# Antibody Fv variants against a cupin domain-containing protein

The target is a cupin domain-containing protein from Deinococcus: MPKPEFKVVSAHAFIPPPLPATVQVEQDVLDLPAGICTGFHHHGGSGIETVLTGEVIVETRATATTPASSKTYKAGEAYVYPAGDVHNFCNMTTLPASYTAVLLLPNGAAPTTPDE

Starting Fv, with each chain numbered sequentially: VH: EVQLVQSGAEVKKPGSSVKVSCKASGYTDTNIFIHWVRQAPGQGLEWIGYIDIGDGKTKYAQKFQGRVTLTSDKSTSTAYMELSSLRSEDTAVYYCARLDKNYYAMDVWGQGTTVTVSS VL: DIQMTQSPSSLSASVGDRVTITCRASEHIQFALSWYQQKPGKVPKLLIYNAKFPYEGVPSRFSGSGSGTDFTLTISSLQPEDVATYYCQHRFDGIRTFGQGTRLEIK

All structures and binding effects described here are computed predictions, not measurements.

## Variant 1

With phenylalanine in place of heavy-chain Leu99, binding drops, per the model. In CDR-H3, the leucine rests against target Glu116. The variant yields no reliable bound structure, so crowding by the larger ring is only a possible explanation. The starting design remains the baseline.

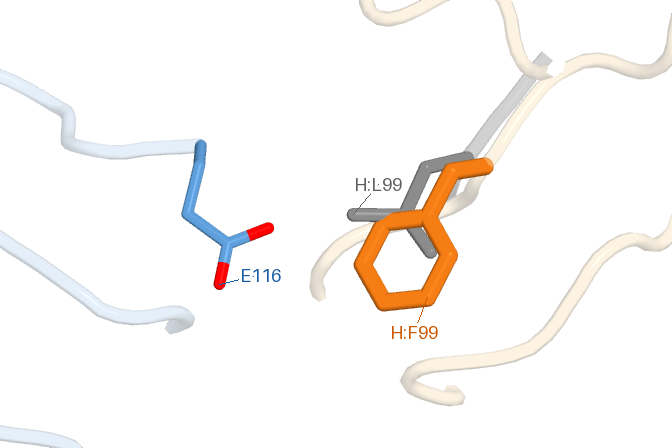
Phenylalanine (orange) in place of heavy-chain Leu99 (gray), with target Glu116 (blue). The close-ups each come from a single predicted structure, whose polar contacts are dashed; the text goes by what most predictions agree on, which may be fewer bonds.

## Variant 2

Once tyrosine is introduced in place of light-chain Phe31, the predicted interaction weakens. This CDR-L1 ring covers target Ile57, Glu59, Cys90 and Met92. The tyrosine cannot be placed with confidence, but its hydroxyl may suit this largely nonpolar patch poorly. Phe31 stays.

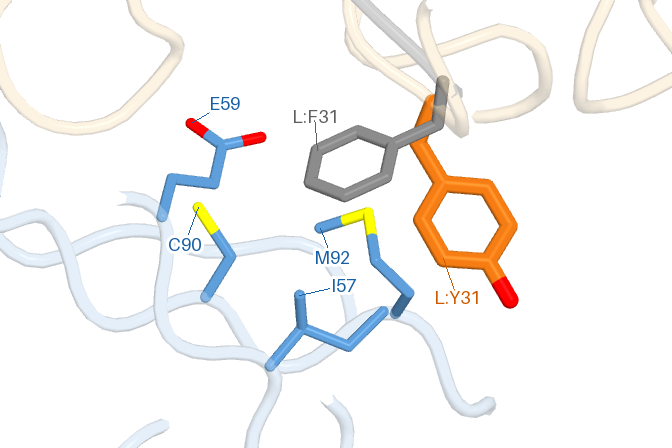
Tyrosine in place of light-chain Phe31, with target Ile57, Glu59, Cys90 and Met92.

## Variant 3

The call for leucine in place of light-chain Phe53: predicted binding is flat. Both side chains lie against target Gly35 and Met92, suggesting that this CDR-L2 position needs no aromatic ring. Some other contacts lapse at no evident cost, including the hydrogen bond from light-chain Lys52 to the target Met92 backbone. The baseline is unchanged.

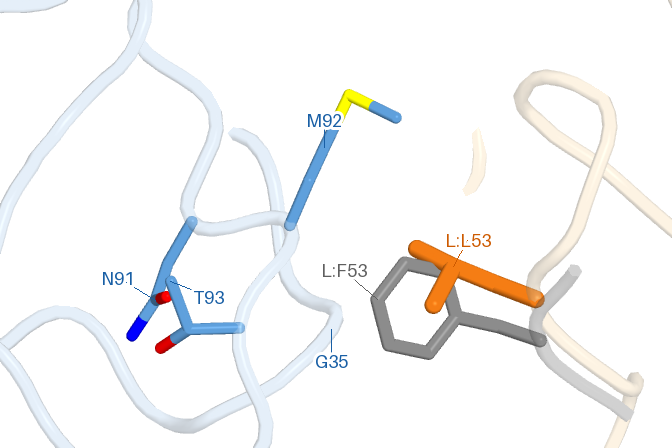
Leucine in place of light-chain Phe53, with target Gly35, Asn91, Met92 and Thr93.

## Variant 4

Glutamine in place of heavy-chain Asn102 is evaluated, and the prediction is favorable. Either CDR-H3 residue touches target Ile36 and forms a backbone-to-backbone hydrogen bond with target Cys37. Heavy-chain Tyr104 loses its hydrogen bond to target Glu116. These contacts do not explain the gain. Gln102 joins the baseline.

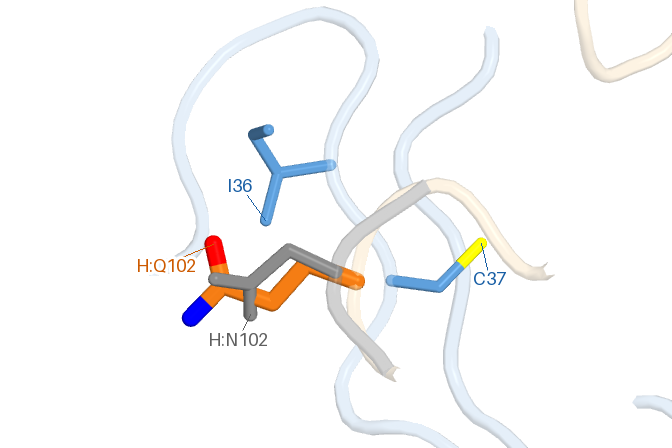
Glutamine in place of heavy-chain Asn102, with target Ile36 and Cys37.

## Variant 5

With lysine in place of heavy-chain Asp52, modelled binding holds steady. The CDR-H2 aspartate has no lasting target contact, whereas the longer lysine hydrogen-bonds to the backbone of target Pro114. Heavy-chain Tyr104 also regains its bond to target Glu116. The cost of immobilizing a flexible, solvated lysine may offset these additions. Asp52 stays.

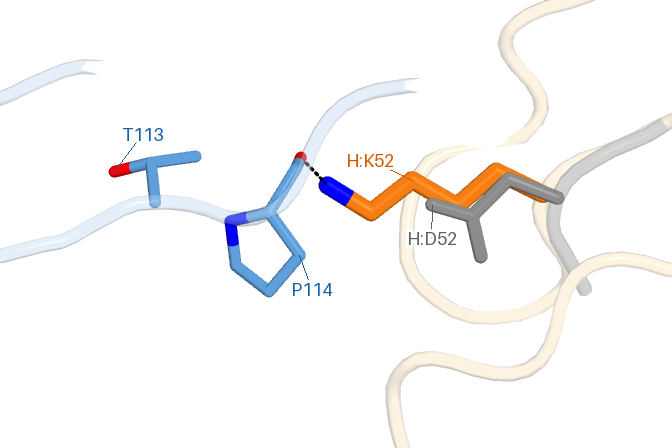
Lysine in place of heavy-chain Asp52, with target Thr113 and Pro114.

## Variant 6

Once serine stands in place of heavy-chain Gly54, the computed interaction persists essentially unaltered. Neither residue steadily engages the target from this CDR-H2 position, which probably explains the indifference. The baseline keeps glycine.

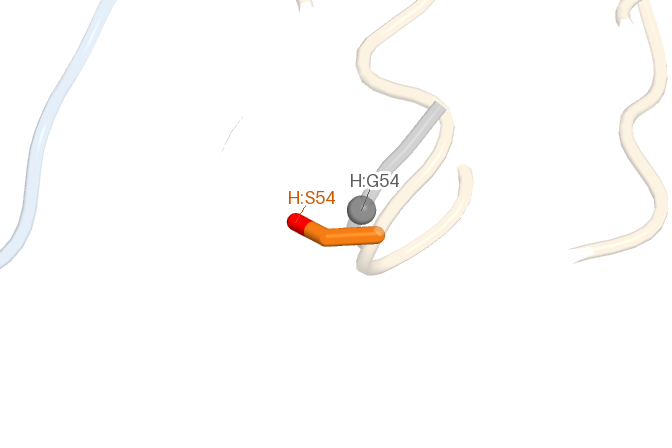
Serine in place of heavy-chain Gly54, with no target residue near enough to draw.

## Variant 7

The call for asparagine in place of heavy-chain His35: predicted binding is down. The CDR-H1 histidine presses against target Glu116 and hydrogen-bonds to it; asparagine, apparently too short, does neither. Heavy-chain Phe33 also loses contact with target Pro114. New hydrogen bonds from heavy-chain Tyr50 and Tyr104 to target Glu116 seem unable to compensate. His35 is retained.

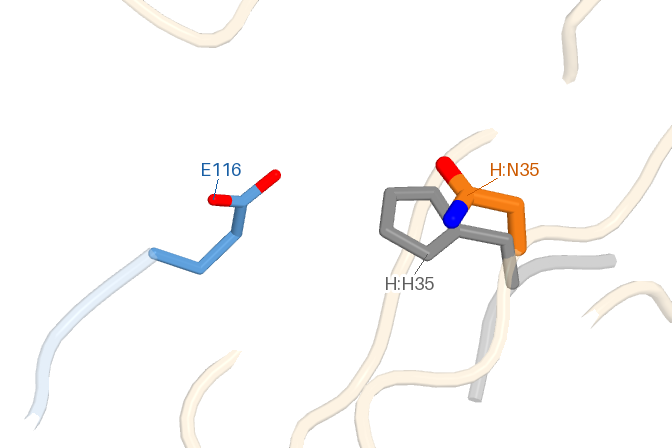
Asparagine in place of heavy-chain His35, with target Glu116.

## Variant 8

Asparagine in place of light-chain Ala32 is assessed, and the predicted effect is unfavorable. The CDR-L1 alanine only grazes target Glu59, while asparagine hydrogen-bonds to it. However, light-chain Gln30 leaves target Ser70, and heavy-chain Lys59 approaches the likewise positive target Arg61. The new bond may not repay the cost of fitting a larger polar group here. Ala32 stays.

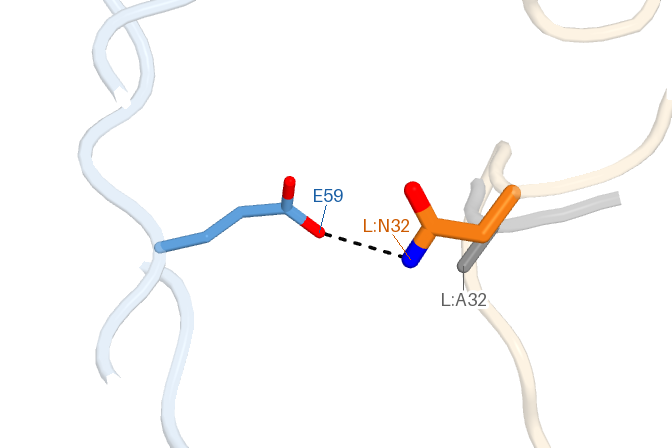
Asparagine in place of light-chain Ala32, with target Glu59.

## Variant 9

With isoleucine in place of light-chain Asn50, binding falls, per the model. Isoleucine preserves this CDR-L2 position's contact with target Met92 and adds one with target Cys37. The contacts leave the loss unexplained, though a branched, nonpolar side chain may fit awkwardly. The baseline keeps asparagine.

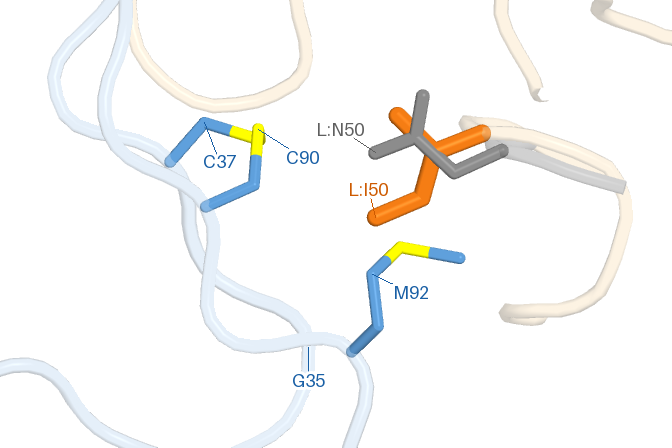
Isoleucine in place of light-chain Asn50, with target Gly35, Cys37, Cys90 and Met92.

## Variant 10

Once phenylalanine is introduced in place of light-chain Asp93, the predicted interaction weakens sharply. The CDR-L3 aspartate hydrogen-bonds to the backbone of target Ala62 and sits against target Ala68. No dependable binding geometry emerges for the variant. Plausibly, the ring both forfeits that bond and is too bulky for this target loop. Asp93 stays.

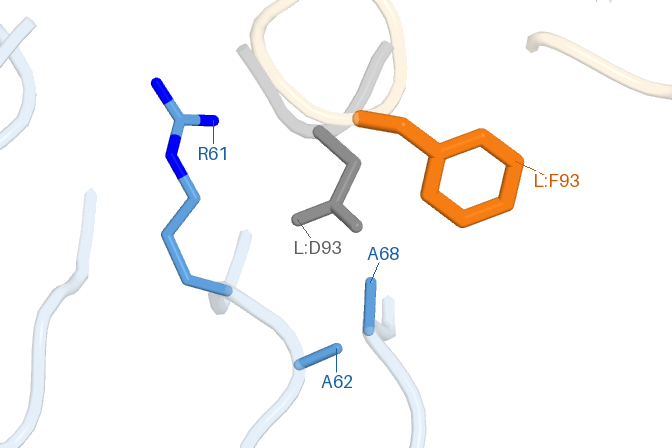
Phenylalanine in place of light-chain Asp93, with target Arg61, Ala62 and Ala68.

## Variant 11

The call for methionine in place of heavy-chain Tyr104: predicted binding is up by a wide margin. In the baseline, this CDR-H3 tyrosine contacts target Gly39, Phe40 and Glu116 and hydrogen-bonds to the target Asp115 backbone. Methionine instead settles against target Cys37 and Phe40, while heavy-chain Lys101 now reaches target Gly39.

A flexible, nonpolar chain probably fits this patch better than a rigid ring. The gain comes despite heavy-chain Lys59 nearing target Arg61. Met104 joins Gln102 in the baseline.

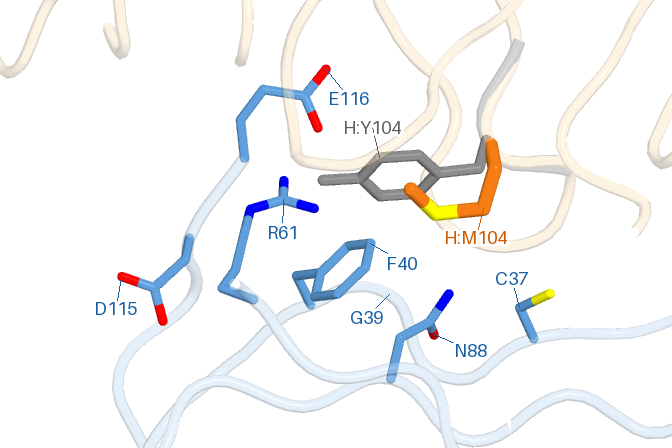
Methionine in place of heavy-chain Tyr104, with target residues including Cys37, Gly39, Phe40, Asp115 and Glu116.

## Variant 12

Leucine in place of heavy-chain Ile32 is evaluated, and the computed effect is neutral. Neither isomer makes a persistent target contact from this CDR-H1 position, consistent with the result. The substitution is not carried forward.

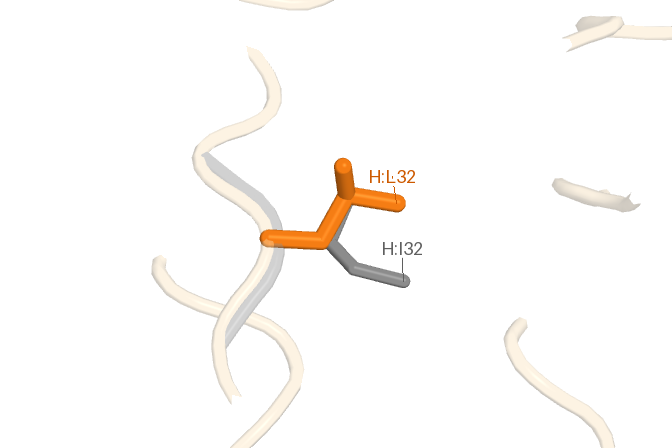
Leucine in place of heavy-chain Ile32, with no target residue close enough to show.

## Variant 13

With glycine in place of light-chain Arg91, modelled binding drops steeply. The CDR-L3 arginine forms a salt bridge with target Glu59, and glycine offers no replacement contact. Heavy-chain Met104 also loses target Phe40, and light-chain Lys52 no longer rests on target Met92. The arginine likely supplies both charge pairing and support for surrounding contacts, and it stays.

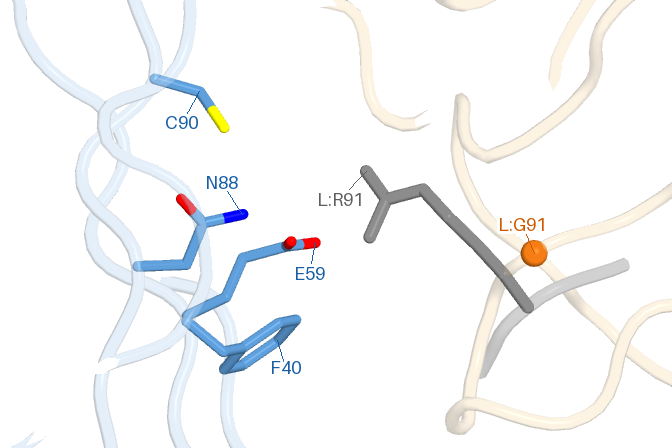
Glycine in place of light-chain Arg91, with target Phe40, Glu59, Asn88 and Cys90.

## Variant 14

Once arginine is introduced in place of heavy-chain Lys101, the predicted interaction strengthens. The CDR-H3 lysine simply leans on target Gly39. Arginine keeps that contact, adds a backbone-to-backbone hydrogen bond there, touches target Pro114 and hydrogen-bonds to the backbones of target Thr38, Phe40 and Asp115. Since the charge is unchanged, the gain probably reflects the broad guanidinium group bridging two target segments. Arg101 enters the baseline.

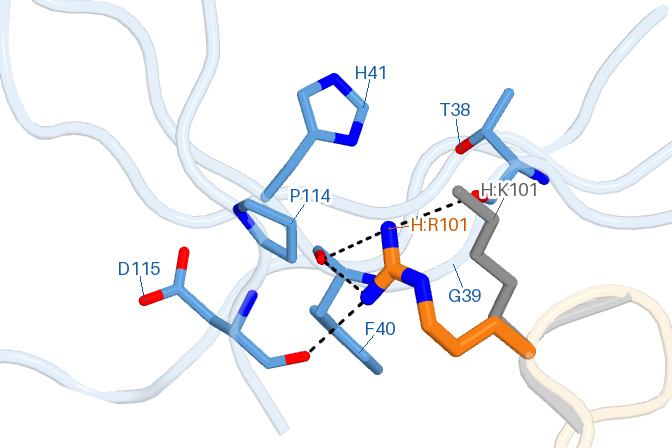
Arginine in place of heavy-chain Lys101, with target Thr38, Gly39, Phe40, His41, Pro114 and Asp115.

## Variant 15

The call for proline in place of heavy-chain Leu99: predicted binding is flat. Proline only brushes target Glu116, where leucine makes fuller contact. Heavy-chain Met104 gains target Gly39 and Asn88, while heavy-chain Arg101 loses its bond to target Thr38, and these shifts may cancel. Taken with variant 1, this suggests the position tolerates a smaller residue better than a larger one. Leu99 stays.

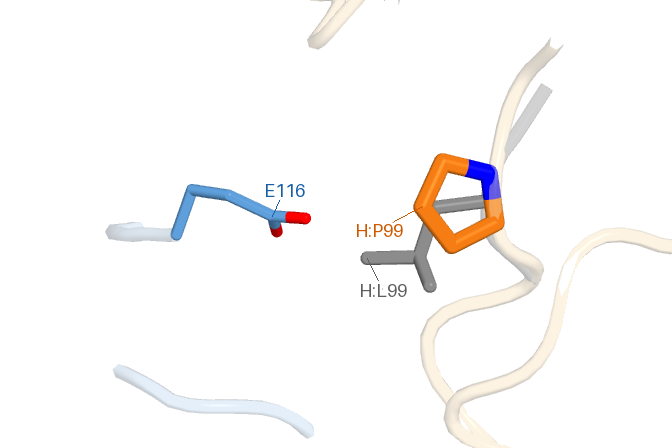
Proline in place of heavy-chain Leu99, with target Glu116.

## The resulting design

The best design carries heavy-chain Arg101, Gln102 and Met104, all in CDR-H3. It is predicted to bind far better than the start, with a confidently modelled interface.

Final Fv: VH: EVQLVQSGAEVKKPGSSVKVSCKASGYTDTNIFIHWVRQAPGQGLEWIGYIDIGDGKTKYAQKFQGRVTLTSDKSTSTAYMELSSLRSEDTAVYYCARLDRQYMAMDVWGQGTTVTVSS VL: DIQMTQSPSSLSASVGDRVTITCRASEHIQFALSWYQQKPGKVPKLLIYNAKFPYEGVPSRFSGSGSGTDFTLTISSLQPEDVATYYCQHRFDGIRTFGQGTRLEIK

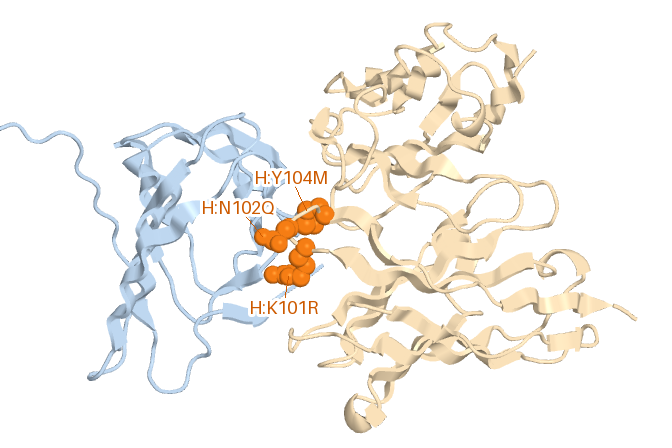
The final complex, with the target pale blue, the binder pale orange and the substituted side chains as orange spheres.

## What this target wants

Along target Ile36 to Phe40, the predictions favor a heavy chain that combines backbone hydrogen bonding with flexible nonpolar packing: arginine at 101, glutamine at 102 and methionine at 104.

They also favor partners for the target's acidic residues. Light-chain Arg91 pairs with target Glu59, and heavy-chain His35 hydrogen-bonds to target Glu116. The final model additionally pairs light-chain Arg96 with target Glu116 and heavy-chain Lys57 with target Asp115, though no variant tests either. Elsewhere on the light chain, the predictions favor phenylalanine at 31 over the nonpolar patch, aspartate at 93 against the target backbone, a small alanine at 32 and a polar asparagine at 50.

The predictions disfavor shortening light-chain Arg91 or heavy-chain His35, placing phenylalanine at heavy-chain 99 or light-chain 93, and adding a hydroxyl to light-chain Phe31. An extra contact alone is a poor guide: those gained at light-chain 32 and 50 accompany weaker predicted binding.